Target, a DUF1311 domain-containing protein from Burkholderiales: MRHLFGFCAAIAILAVSRPAHALDCGALTKDDEILACVGDQLADADRELNATYVKLRANTSKESLELLTKAQRLWMSLRDADCEVEAGNYRGGSAYNSIYVACQRDKTRQRTLELKHFSQWPRR

Starting design, an 84-residue minibinder: MIDLVQLFNAMLKAGMSKEEIIETLDAIEKAQAKKLKDFKEAIKESGSDDDDSDDAIELAEYFYENFLSQMGSARKLLENYKFK

The site is a largely helical face of the target. Nonpolar and aromatic side chains such as Y53, V54, M76, Y100 and V101 lie among charged ones such as R57, R73, D80 and E84, with a loop at G92 and G93 alongside. The binder meets this face mostly through helix 3, while helix 1 sits by target L35 and D40. All structures and outcomes here come from structure prediction, and no binding has been measured in an assay.

Each variant mutates the binder and is compared with the parent sequence, the best design up to that point.

## D55E and E61K

Binder D55 forms a salt bridge with target R57, and binder E61 grazes target R73. With D55E and E61K, the variant ranks far lower than the parent sequence and has no reliable predicted pose. A lysine near R73 may be repelled, or the longer acid may fit R57 poorly, but the two effects cannot be separated.

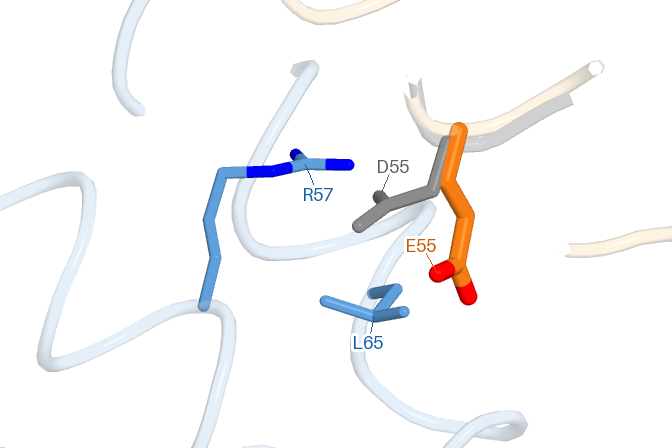
D55E laid onto the parent's pose near target R57 and L65, with the old side chain gray, the new one orange and target residues blue. Only one of the repeated predictions is pictured each time, with dashes for its possible hydrogen bonds; the description keeps to bonds found in a majority of the models.

## M1Y and F63Q

M1Y replaces a terminal residue that brushes target N50, and F63Q removes a ring lying against target N50 and V54. The ranking is essentially unchanged. Y1 packs against target D46 and hydrogen-bonds to it, binder N66 also bonds to D46, and Q63 only skims N50. The new polar contacts may offset the lost ring.

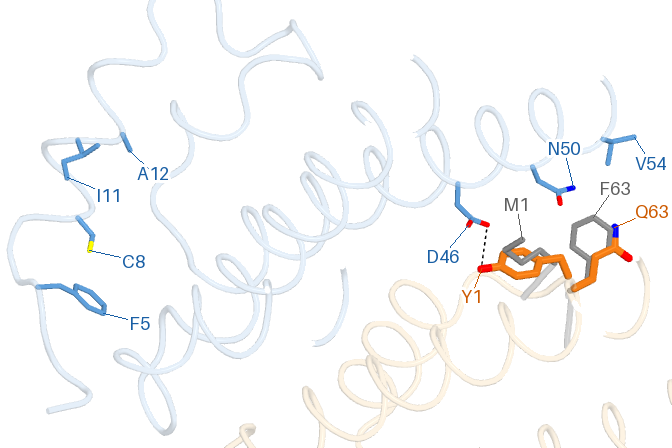
M1Y and F63Q, with target residues including D46, N50 and V54.

## N9Y and K35E

In helix 1, N9 rests on target L35, while K35 in helix 2 hardly reaches target F5. N9Y with K35E ranks level with the parent sequence. The tyrosine lies on target D32 and A36 instead of L35, apparently an even trade, and E35 makes no lasting contact.

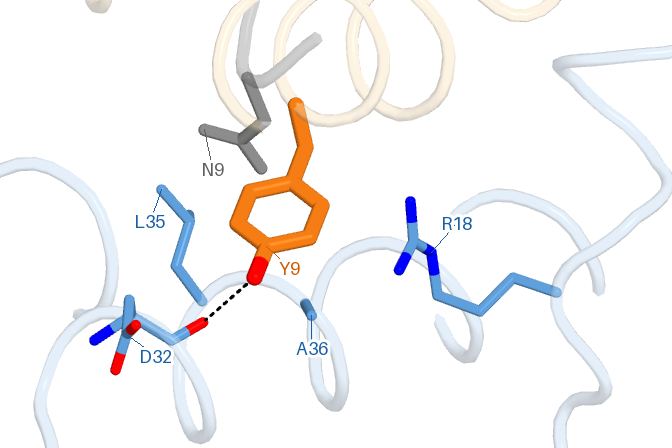
N9Y beside target D32, L35 and A36.

## Y62I and N80Q

Binder Y62 sits against target Y53, Q72 and M76 and hydrogen-bonds to Q72. Binder N80 lies on target Y96 and bonds to the backbone of G92 and G93. Mutating both, Y62I and N80Q, leaves the ranking about where it was.

I62 keeps Y53 and picks up target T69 and R73, while Q80 keeps Y96 and the G92 bond. Binder N66 also gains a bond to target R79. These replacements may cover for the lost Q72, M76 and G93 contacts.

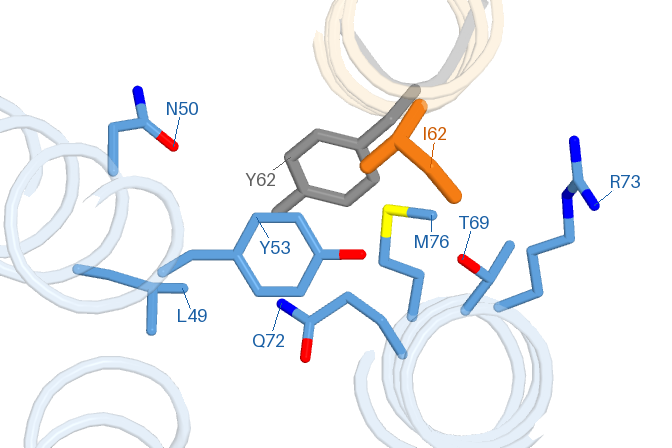
Y62I among target Y53, T69, Q72, R73 and M76.

## N9M and Y64V

N9M changes the residue on target L35, and Y64V changes a helix 3 residue with no stable target contact. This variant ranks neither higher nor lower. M9 spreads over target D32, L35 and A36, and binder V5 reaches L35 and G39, but binder E58 loses its hydrogen bond to target T69. The wider nonpolar contact brings no evident net gain.

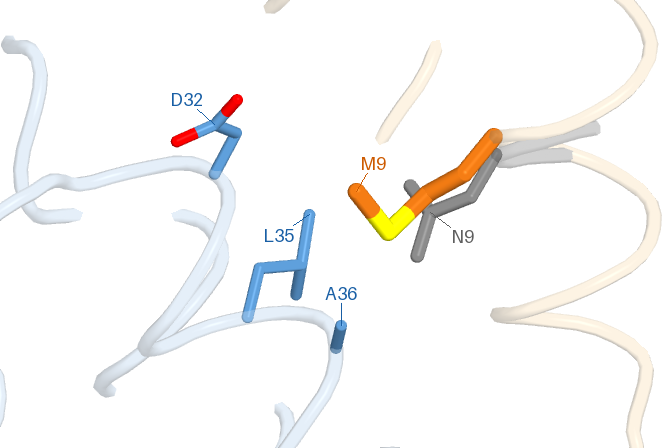
N9M with target D32, L35 and A36.

## Y62L and L77S

Y62L removes the ring that meets target Y53, Q72 and M76. L77S shortens a leucine that packs against target N97 and V101 and bonds to N97 through the backbone. The result ranks far lower, and the model cannot place it with confidence.

Since isoleucine was tolerated at 62, suspicion falls on L77S: a small polar serine would leave the nonpolar V101 uncovered. Leucine is shaped differently from isoleucine, however, so Y62L may contribute.

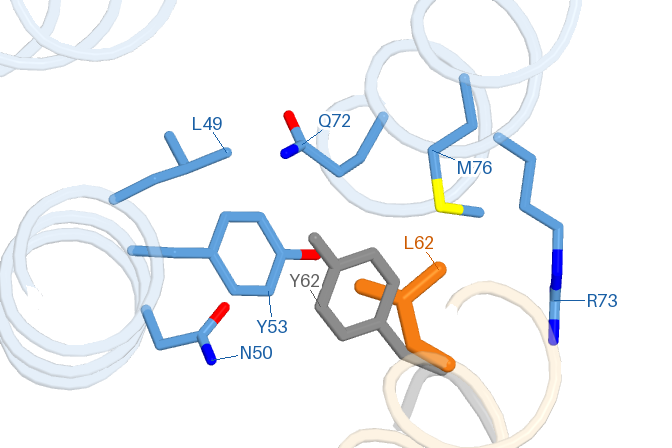
Y62L near target Y53, Q72 and M76.

## Q6N and N66L

Binder Q6 hydrogen-bonds to target D40, and binder N66 leans on target M76. Q6N and N66L together make no real difference to the ranking. The shorter amide still reaches D40 and the leucine still meets M76, although binder L59 slips off target Y53. Both mutated positions seem to do their old jobs.

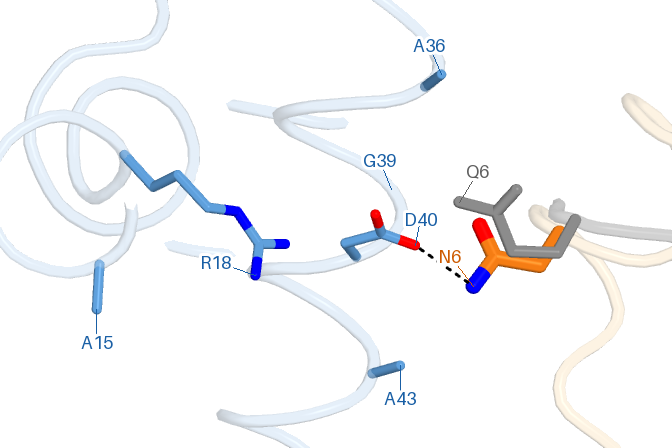
Q6N near target G39, D40 and A43.

## F8H and S69E

F8H alters a helix 1 residue that just brushes target N97. S69E alters a serine that lies on target M76 and hydrogen-bonds to R79 and D80. The pair ranks far below the parent sequence, with no dependable pose. A glutamate could crowd this spot and repel D80, though histidine at 8 could also disturb the binder's own packing.

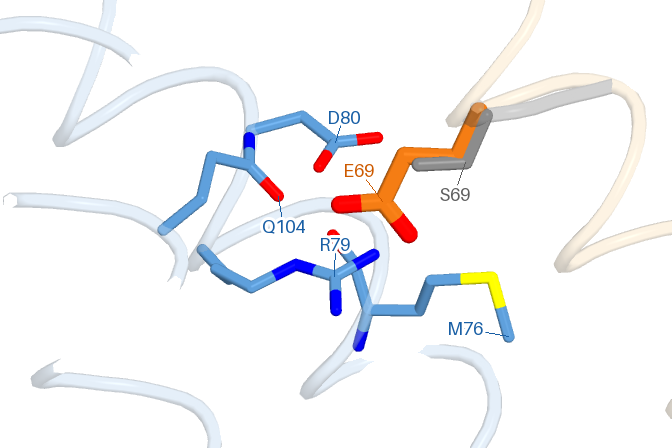
S69E laid onto the parent's pose, with target M76, R79, D80 and Q104.

## E61A and E65T

Both mutations remove acids near target R73, which binder E61 grazes and binder E65 holds through packing and a salt bridge. The ranking holds steady with E61A and E65T. Neither new residue does more than brush the target, but binder E58 gives up its bond to target T69 and pairs with R73. That neighboring acid may be compensating.

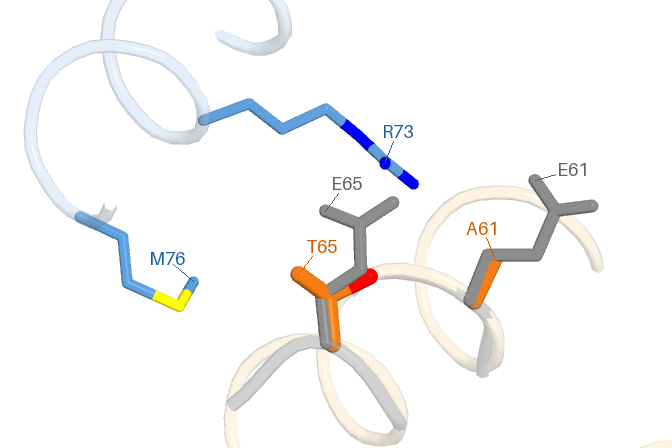
E61A and E65T near target R73 and M76.

## F39M and L59F

F39, in helix 2, has no persistent target contact, whereas L59 in helix 3 sits on target Y53 and V54. Introducing F39M and L59F gives a variant that ranks much lower.

F59 keeps both partners and adds target R57, while binder E58 comes away from target T69. The ring may be too bulky here. M39 stays off the target, but it could affect the binder's fold.

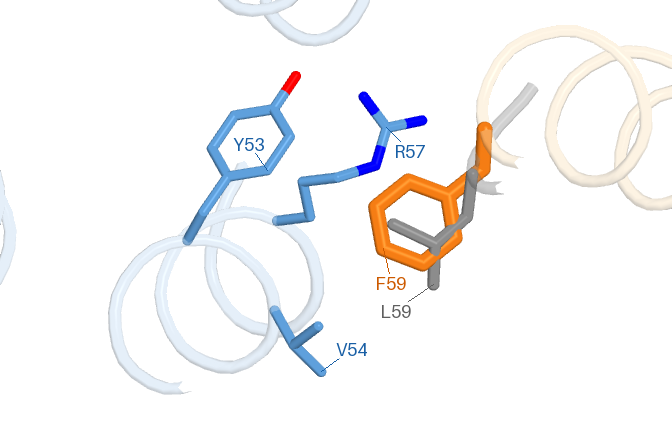
L59F against target Y53, V54 and R57.

## Q6P and F63Q

Q6P replaces the glutamine bonded to target D40, and F63Q replaces the ring on target N50 and V54. This variant ranks higher and becomes the parent sequence, carrying both mutations forward.

P6 and binder V5 now pack against target G39, and Q63 hydrogen-bonds to N50. A compact proline near the start of helix 1 plausibly suits the flat surface a glycine leaves. F63Q brought no gain alongside M1Y, so the benefit may come from the proline or from the combination.

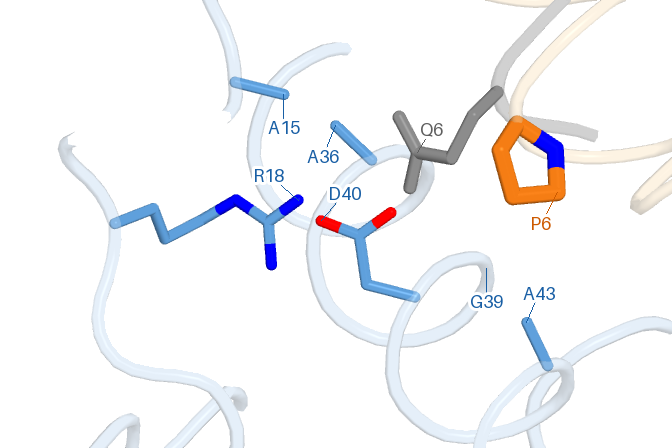
Q6P near target G39, D40 and A43.

## E61D and Y81H

In the new parent sequence, E61 forms a salt bridge with target R73, and Y81, in the loop after helix 3, lightly touches target N97. E61D with Y81H ranks about the same. D61 only skims R73 and H81 has no settled contact, which suggests that neither original interaction matters much.

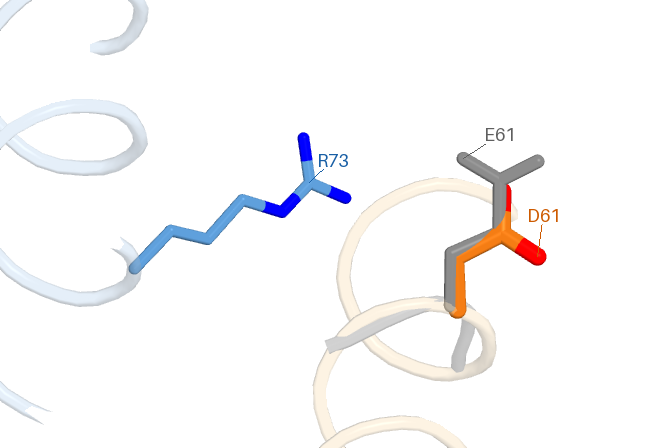
E61D beside target R73.

## E58D and L77K

E58D shortens an acid paired with target R57, and L77K puts a charge in place of the leucine on target N97 and V101. The variant ranks far lower, and no trustworthy pose emerges. Lysine is probably a poor partner for V101. This agrees with the L77S variant, although neither changes position 77 alone.

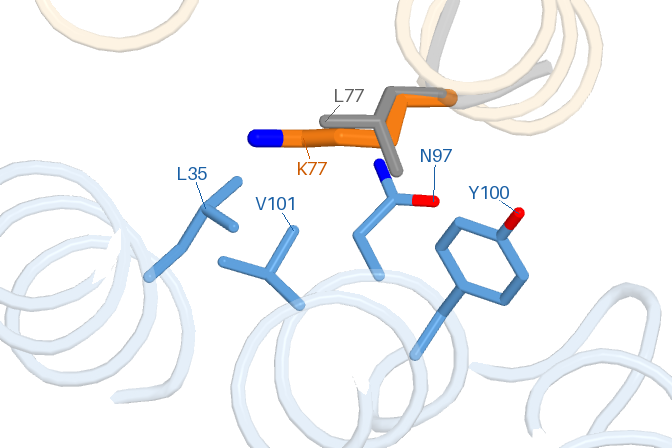
L77K laid onto the parent's pose, with target L35, N97, Y100 and V101.

## F8P and S73V

Binder F8 makes only glancing contact with target N97, as binder S73 does with target Y100 and Q104. F8P combined with S73V ranks lower than the parent sequence.

V73 does pack against Y100 and Q104, but helix 1 loses its contacts: V5 and P6 leave target G39, and N9 leaves target L35. A proline this far into the helix likely distorts it, outweighing anything the valine adds.

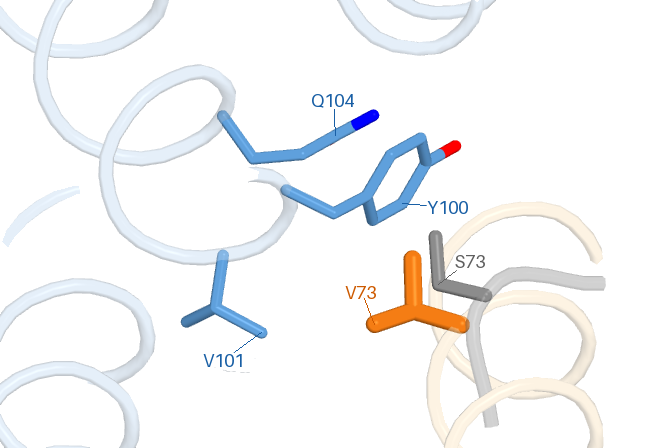
S73V near target Y100, V101 and Q104.

## N9V and K76R

Binder N9 still rests on target L35. Binder K76 lies against target E84, Y96 and Y100 and forms a salt bridge with E84. With N9V and K76R the design ranks higher, and both mutations pass into the parent sequence.

V9 covers L35 and A36, a nonpolar patch that should suit valine. R76 keeps all the lysine's partners, though it comes close to the like charge of target R91. Its flat guanidinium group may fit the tyrosines well. Either mutation could be responsible, and since tyrosine and methionine at 9 brought no gain, greater hydrophobicity alone is an unlikely explanation.

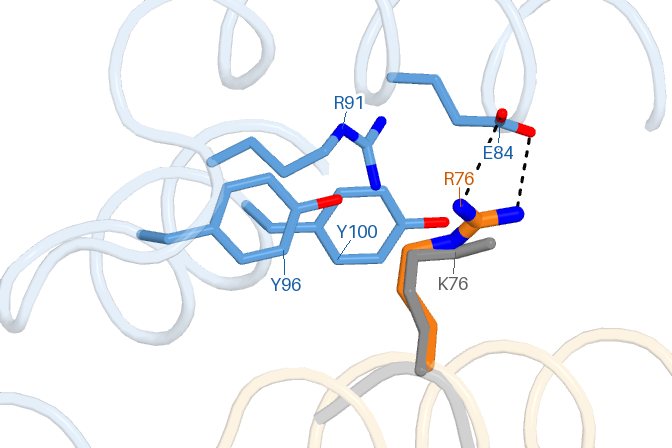
K76R among target E84, R91, Y96 and Y100.

## E58D and E65D

E58D and E65D shorten the binder acids paired with target R57 and R73, respectively. The ranking barely moves. Both salt bridges survive, and D58 adds a hydrogen bond to target T69. Charge seems to count for more than length here, and tolerance of D58 points to L77K as the likelier cause of the earlier drop.

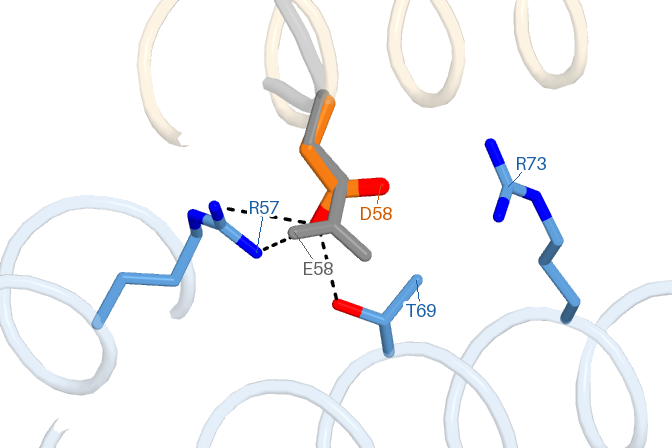
E58D with target R57, T69 and R73.

## E58Y and L59F

E58Y removes the acid paired with target R57, while L59F enlarges the leucine on target Y53 and V54. Together they rank lower. Y58 loses the salt bridge and merely brushes target R73, and F59 again extends to R57. Both variants containing F59 fare worse, consistent with crowding, though the missing charge may also matter here.

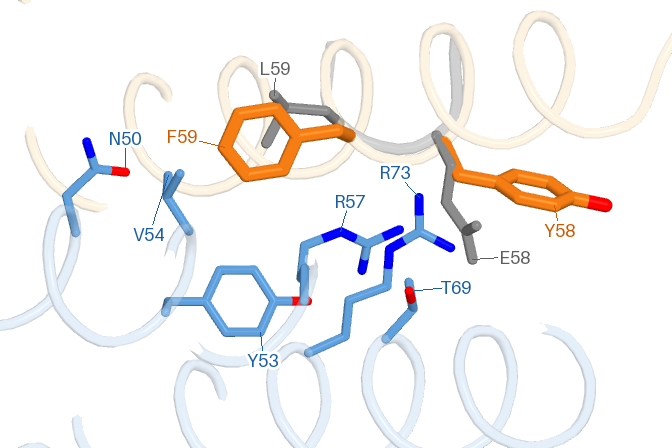
E58Y and L59F near target Y53, V54, R57 and R73.

## E65D and N66S

Binder E65 packs and pairs with target R73, and binder N66 lies on target M76. E65D plus N66S ranks on a par with the parent sequence. D65 retains the salt bridge, but S66 scarcely reaches M76 and binder Y62 no longer packs on it. Some loss of contact with M76 therefore appears tolerable.

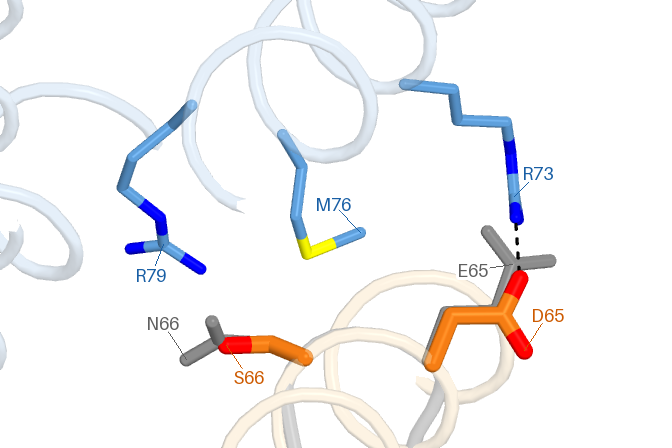
E65D and N66S near target R73, M76 and R79.

## The best design

The best design overall carries Q6P, N9V, F63Q and K76R. It ranks far higher than the starting design, and its interface is predicted with confidence.

Final sequence: MIDLVPLFVAMLKAGMSKEEIIETLDAIEKAQAKKLKDFKEAIKESGSDDDDSDDAIELAEYQYENFLSQMGSARRLLENYKFK

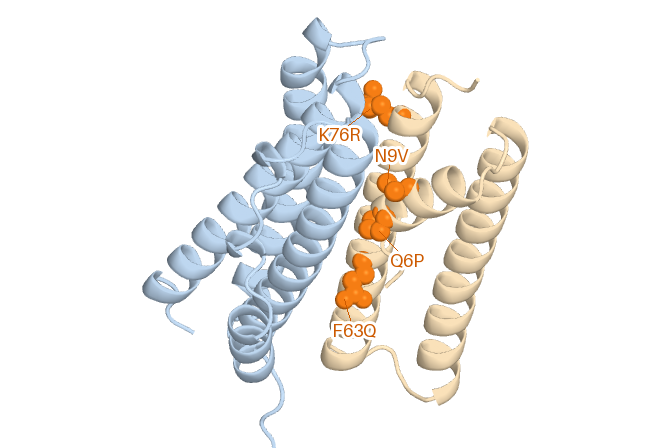
The whole final complex, with the target pale blue, the binder pale orange and side chains that differ from the start as orange spheres.

## What the predictions favor

Helix 3 carries most of the modelled interface. The predictions favor leucine at binder 77 against target N97 and V101, leucine at 59 on target Y53 and V54, and serine at 69 between target R79 and D80. They also favor acids at 55 and 58 facing target R57, and a basic residue at 76 facing target E84 and the nearby tyrosines.

In the best design, compact P6 and V9 cover the target's L35, A36, G39 and A43, while Q63 bonds to target N50. Binder Y62 meets target Y53 and N80 bonds to the target's glycine loop, with isoleucine and glutamine tolerated as their respective replacements. Positions 65 and 66 are comparatively forgiving.

The predictions argue against polar or charged residues at 77, phenylalanine at 59, glutamate at 69, and histidine or proline at 8, as well as D55E combined with E61K. Every mutation was tested with a partner, so these preferences are inferences. Extra contacts alone do not reliably raise a design's rank.